Side-chain chemistry at a nanobody interface with a putative Pasteurellaceae synthase

A glutamate stood out at the binding site, an acidic residue set among isoleucines on a helical stretch of the target. That target was a putative 2-succinyl-6-hydroxy-2,4-cyclohexadiene-1-carboxylate synthase from Pasteurellaceae, and the binder was a nanobody (VHH) of 124 residues. All structures and binding effects described here were computed, and none was measured.

Target sequence: MDEQITLCFLHGLLGSGEDWQEVIQYIQKNAPLIKCITLDLPFHGDEKKTCVKDFAETEIFIQKEIERKIGNESYWLIGYSLGGRIALDFVLQKNVNKNLQGLILEGANFGLSSEEERKARWANDVKWANRFATEALSNVLADWYQQKVFSHLNDKQRQALITKRAGNSGTGIAQMLKATSLAKQEYFLSPSWIIKWEIFRKQHHVVYICGERDEKFKKLAKNIQIPMRVIPNAGHNSHQENPEAFAQSLLDYVKSCYEV

Starting nanobody: QVQLVESGGGLVQAGGSLKVSCAASGRSVSDYIMAWFRQAPGKEREFVSGILFSGRTIYADSVKGRFTISRDNTKNTVSLQMDSLKPEDTAVYYCAAFGPSDDPDDAGIVTAYWGQGTQVTVSS

Residues were numbered sequentially along each chain, without an antibody numbering scheme. In the starting model, the nanobody's Ile33, in CDR1, lay against the glutamate, Glu198, and the target's Ile195 and Ile199. From CDR2, Leu52 met Glu198, while Phe53 met Ile199 and Lys202. From CDR3, Phe98 rested on Ile195, Pro100 on Gln203 and Val110 on Ile199, and the framework residue Phe47 covered the target's Pro191. Each mutant was built from, and compared with, the best design so far, called the current lead. All mutations were in the nanobody.

Judged against the starting design, L52N/I109L conferred diminished predicted binding. Leu52 had lain against the target's Glu198, whereas Ile109, in CDR3, had only grazed Gln203. The mutant could not be placed on the target with confidence, so its contacts were unknown. Asparagine might have lacked the nonpolar surface that leucine offered to the glutamate's methylene groups, but the two mutations could not be separated.

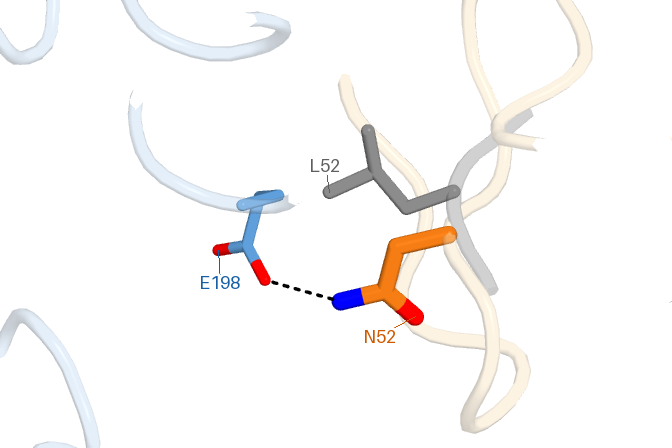
Close-up of L52N beside the target's Glu198, with the old side chain in gray, the new one in orange and the target residue in blue. Throughout, dashed lines are the polar contacts of just the one model drawn; the description keeps to bonds found in a majority of the models.

When edited by L52Y/G108Y, the nanobody was predicted to bind less strongly. One tyrosine replaced the leucine at Glu198, and the other replaced a CDR3 glycine that had been in faint contact with the target's Gln203 and His204. No dependable model of the complex emerged. Either ring could have crowded the interface, and losing glycine could also have restricted the turns available to the loop.

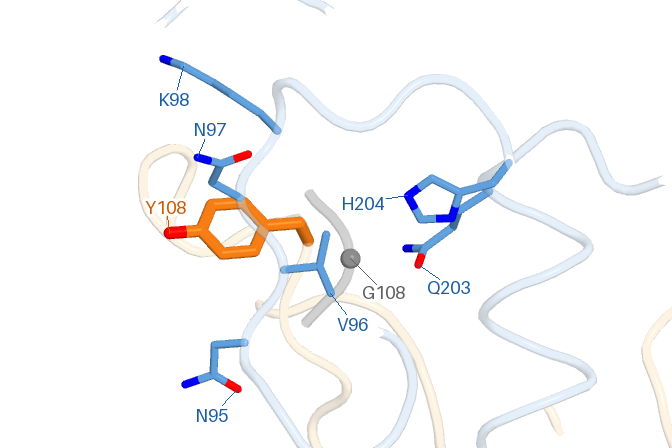
Close-up of G108Y with the target's Asn95 to Lys98, Gln203 and His204.

Under A107G, the predicted affinity stayed about where it was, and the starting design remained the current lead. Ala107, in CDR3, had made only marginal contact with the target's Lys98 and Gln203, so its methyl group probably contributed little at this stage. This mutant also had an uncertain binding geometry, which showed that such uncertainty did not always accompany a poorer outcome.

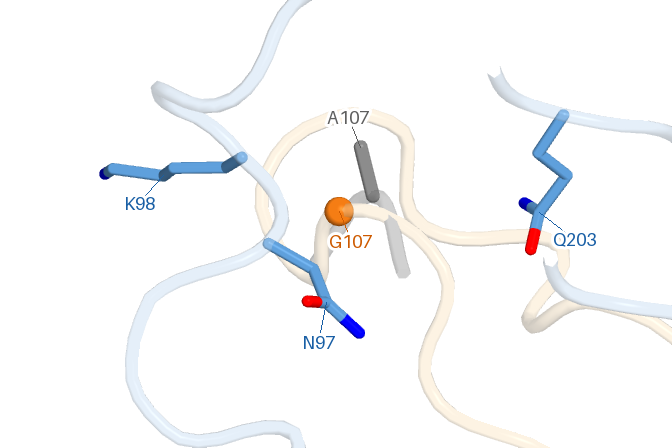
Close-up of A107G with the target's Asn97, Lys98 and Gln203.

Versus the current lead, I33Y bound worse in the calculations. Ile33 had bridged the target's Ile195, Glu198 and Ile199, and no reliable arrangement was found with tyrosine in its place. Because the mutation was made alone, the loss could be assigned to this position. A compact, branched hydrocarbon apparently suited the helix surface better than a long, flat ring with a polar tip.

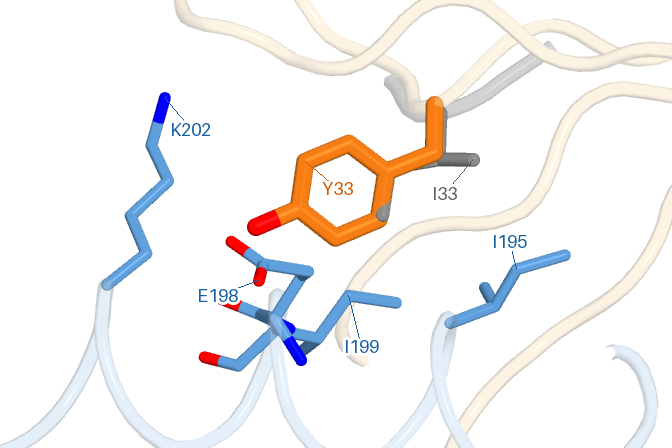
Close-up of I33Y with the target's Ile195, Glu198, Ile199 and Lys202.

L52K/A107Y probably impaired binding, according to the prediction. Lysine at position 52 could in principle have paired with the target's Glu198, but the complex was too poorly defined to show a salt bridge. The tyrosine, meanwhile, added considerable bulk where Ala107 had just brushed Lys98 and Gln203. Whichever mutation was responsible, an opposite charge near the glutamate was not enough to make the pair favorable.

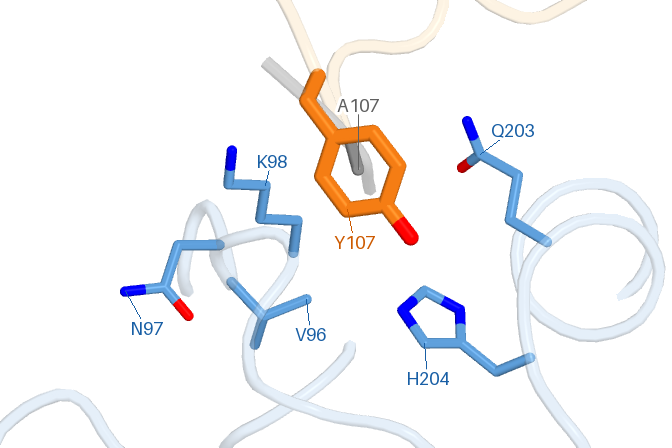
Close-up of A107Y with the target's Val96, Asn97, Lys98, Gln203 and His204.

Adding I33D/F53L to the nanobody was expected to make binding weaker. Aspartate brought a negative charge to a position that had faced the target's Glu198, Ile195 and Ile199, risking both repulsion and the cost of shedding water. Leucine removed the aromatic face that Phe53 had presented to Ile199 and Lys202. With no trustworthy structure for the mutant, both explanations remained inferences.

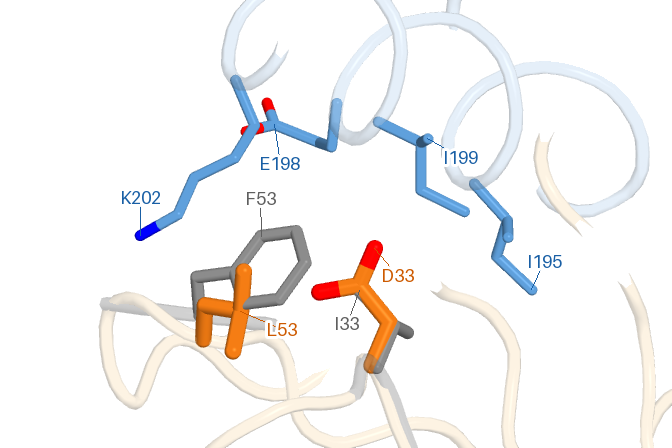
Close-up of I33D/F53L, laid onto the earlier design's pose, with the target's Ile195, Glu198, Ile199 and Lys202.

Compared with the current lead, I33F/F98Y conferred poorer computed binding. The nanobody's Ile33 and Phe98 had both rested on the target's Ile195, and the mutant's position on the target was unresolved. Phenylalanine kept position 33 nonpolar but changed its size and shape, which agreed with the earlier suggestion that a ring fitted badly there. The hydroxyl added at position 98, near a hydrocarbon surface, might also have contributed.

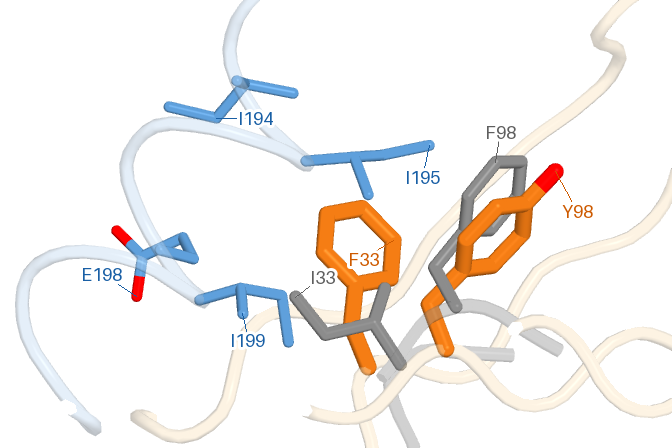
Close-up of I33F/F98Y with the target's Ile194, Ile195, Glu198 and Ile199.

With I33D/P104A, the nanobody was predicted to bind the target less strongly. Pro104, in CDR3, had been only lightly in contact with the target's Lys98, although a proline can also stiffen a loop. The new contacts could not be established. Both mutants carrying Asp33 had now fared worse with different partner mutations, which suggested, without proving, that the acid near Glu198 was a shared cause.

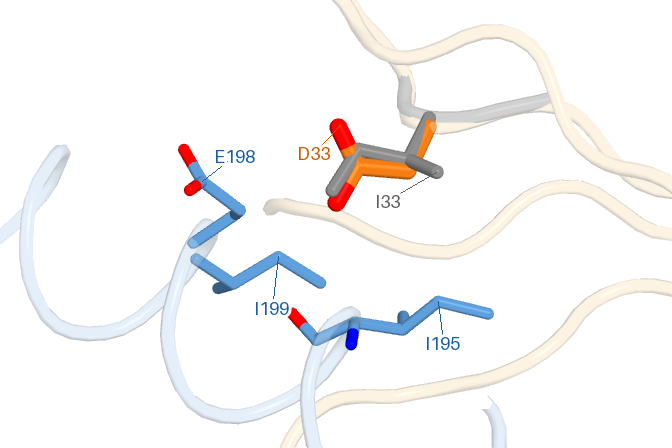
Close-up of I33D, laid onto the earlier design's pose, with the target's Ile195, Glu198 and Ile199.

Under L52G, the computed affinity moved downward. The side chain that had touched the target's Glu198 was removed altogether, and the complex could not be modelled convincingly. This single mutation showed that position 52 mattered in its own right. Taken with the asparagine, tyrosine and lysine mutants, it suggested that a medium-sized aliphatic side chain suited this spot, although glycine might also have loosened CDR2.

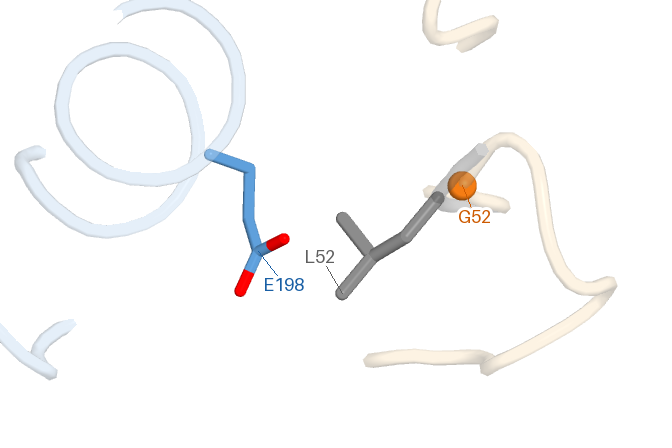
Close-up of L52G, laid onto the earlier design's pose, with the target's Glu198.

Versus the current lead, I33P/V110T was modelled as binding worse. Both original residues had been in contact with the target's Ile199, and the mutant gave no well-defined complex. Proline has less reach than isoleucine and constrains the backbone, while threonine keeps the shape of valine but exchanges a methyl group for a hydroxyl. Either could have degraded the nonpolar cover over Ile199.

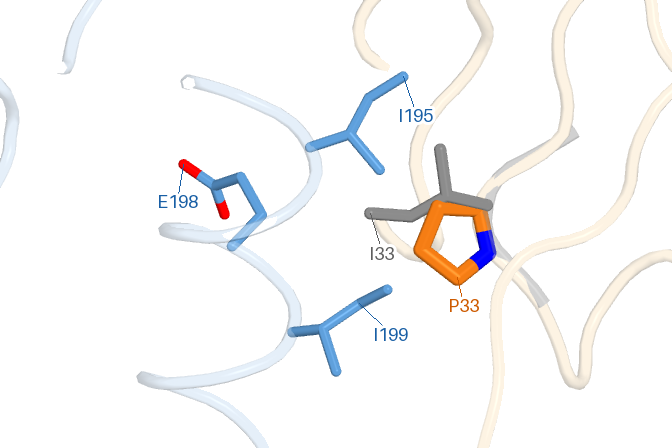
Close-up of I33P, laid onto the earlier design's pose, with the target's Ile195, Glu198 and Ile199.

I33E/G108A probably impaired binding, as computed. Glutamate, like aspartate, placed an acid where isoleucine had met the target's Ile195, Glu198 and Ile199. Alanine added a methyl group where Gly108 had skimmed Gln203 and His204. The placement was again unreliable and neither mutation was isolated, but the outcome fitted a preference for a branched aliphatic residue at position 33. The starting design was still the current lead.

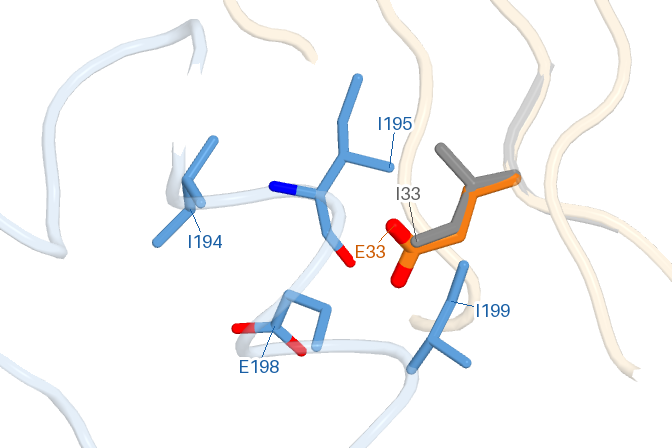
Close-up of I33E, laid onto the earlier design's pose, with the target's Ile194, Ile195, Glu198 and Ile199.

Adding G99T/P100H was expected to make binding tighter, and this mutant became the current lead. In CDR3, Thr99 grazed the target's Ile199 as glycine had, and His100 lay against Gln203 as proline had. The contacts therefore did not explain the gain. Histidine offered polar groups suited to a glutamine amide, and exchanging both a glycine and a proline might have altered the loop's preferred shape, but neither mutation could be credited alone.

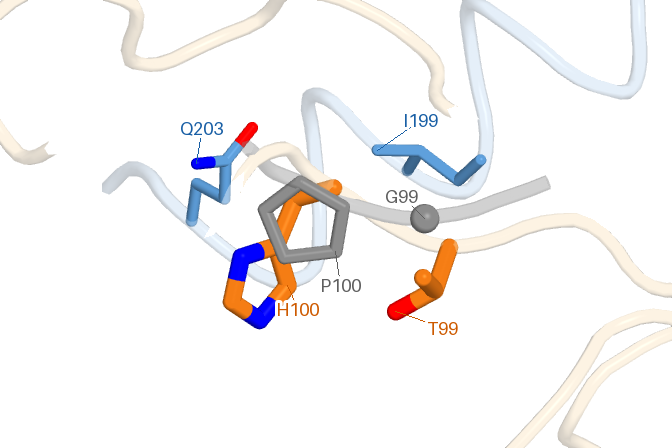
Close-up of G99T/P100H with the target's Ile199 and Gln203.

Judged against this new lead, R56L/D105N conferred essentially no change in predicted binding and was not retained. Arg56, in CDR2, had touched the target's Gln225 lightly, and leucine made no persistent contact. Asp105, in CDR3, had formed a salt bridge with the target's Lys98, which the neutral asparagine reduced to a glancing contact. The salt bridge thus seemed to be worth little, as is common for ion pairs exposed to water, unless the leucine had offset its loss.

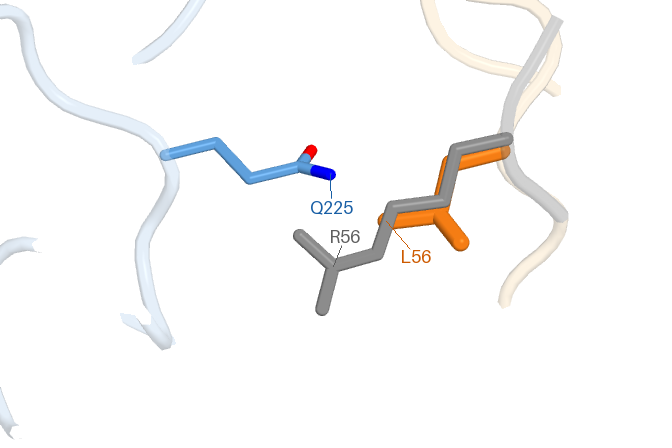
Close-up of R56L with the target's Gln225.

When edited by R56M/D106N, the current lead was predicted to bind more strongly, and both mutations were carried forward. Met56 kept the faint contact that arginine had made with the target's Gln225. Asp106, in CDR3, had made no lasting contact, whereas Asn106 just reached the target's Val96. Elsewhere, the nanobody's His100 gained a hydrogen bond to Gln203. Removing the charge at position 106 might have let CDR3 settle closer to the target, although the share of each mutation was unknown.

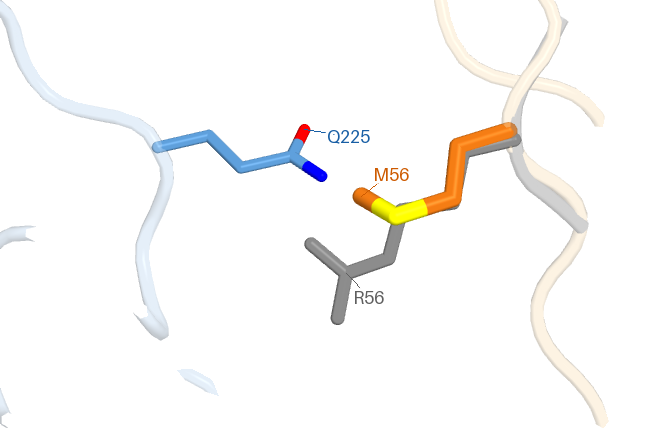
Close-up of R56M with the target's Gln225.

Under I109G, the predicted affinity moved upward, and the mutant became the current lead. Ile109 had by then been resting on the target's Asn95, while the glycine only brushed Ile199. The gains appeared in neighboring nanobody residues: Asn106 now lay against Asn95, and Ala107 met Asn97 and formed a backbone-to-backbone hydrogen bond with Val96. The salt bridge between Asp105 and the target's Lys98 was lost. Removing bulk, or gaining glycine's flexibility, apparently let CDR3 lie along the target loop. The earlier I109L had kept the bulk, though its pairing with L52N obscured its effect.

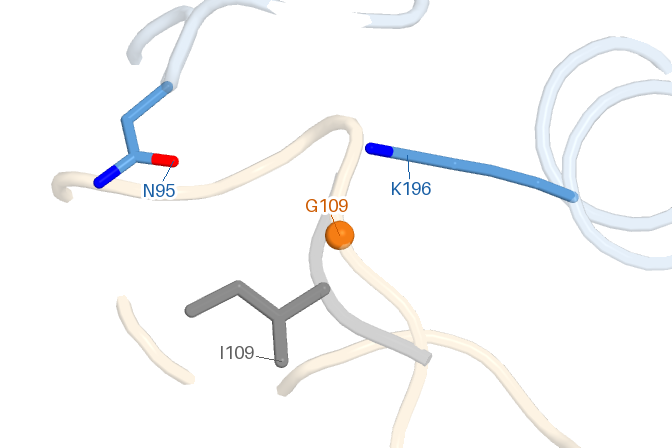
Close-up of I109G with the target's Asn95 and Lys196.

The best design overall therefore carried R56M/G99T/P100H/D106N/I109G. Its predicted binding was far better than that of the starting nanobody, and its interface was modelled with confidence.

Final nanobody: QVQLVESGGGLVQAGGSLKVSCAASGRSVSDYIMAWFRQAPGKEREFVSGILFSGMTIYADSVKGRFTISRDNTKNTVSLQMDSLKPEDTAVYYCAAFTHSDDPDNAGGVTAYWGQGTQVTVSS

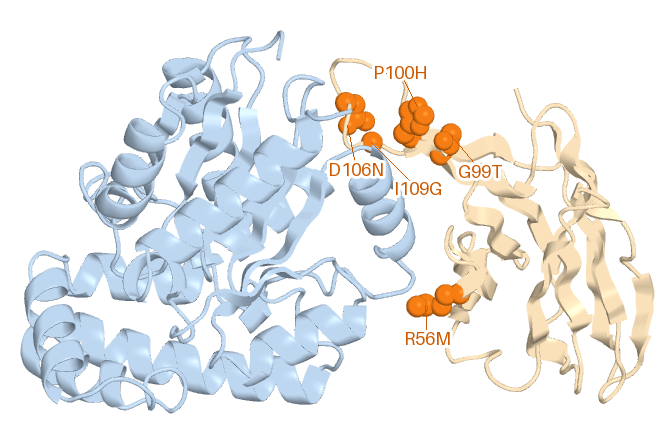
The whole final complex, with the target in pale blue, the nanobody in pale orange and the side chains that differ from the start as orange spheres.

The predictions favored a nonpolar core against the target's helix. The clearest preferences were for Ile33, spanning Ile195, Glu198 and Ile199, and for Leu52 beside Glu198, since each was replaced alone at a computed cost. Around them, the nanobody's Phe47 covered Pro191 and Ile195, Phe98 met Ile195, Phe53 lay across Glu198, Ile199 and Lys202, and Val110 met Lys196 and Ile199. These aromatic and aliphatic residues persisted, though none was tested alone.

Beside that core, the predictions favored polar and backbone contacts from CDR3: histidine at position 100 hydrogen-bonded to the target's Gln203, a neutral asparagine at 106 against Asn95, and glycine at 109. The backbones of Pro104 and Ala107 bonded to those of the target's Lys98 and Val96, respectively, while the salt bridge to Lys98 appeared dispensable. The models argued against rings, acids or proline at position 33 and against glycine, polar or larger residues at 52. More tentatively, because these were tried only in pairs, they disfavored added bulk at 107 and 108.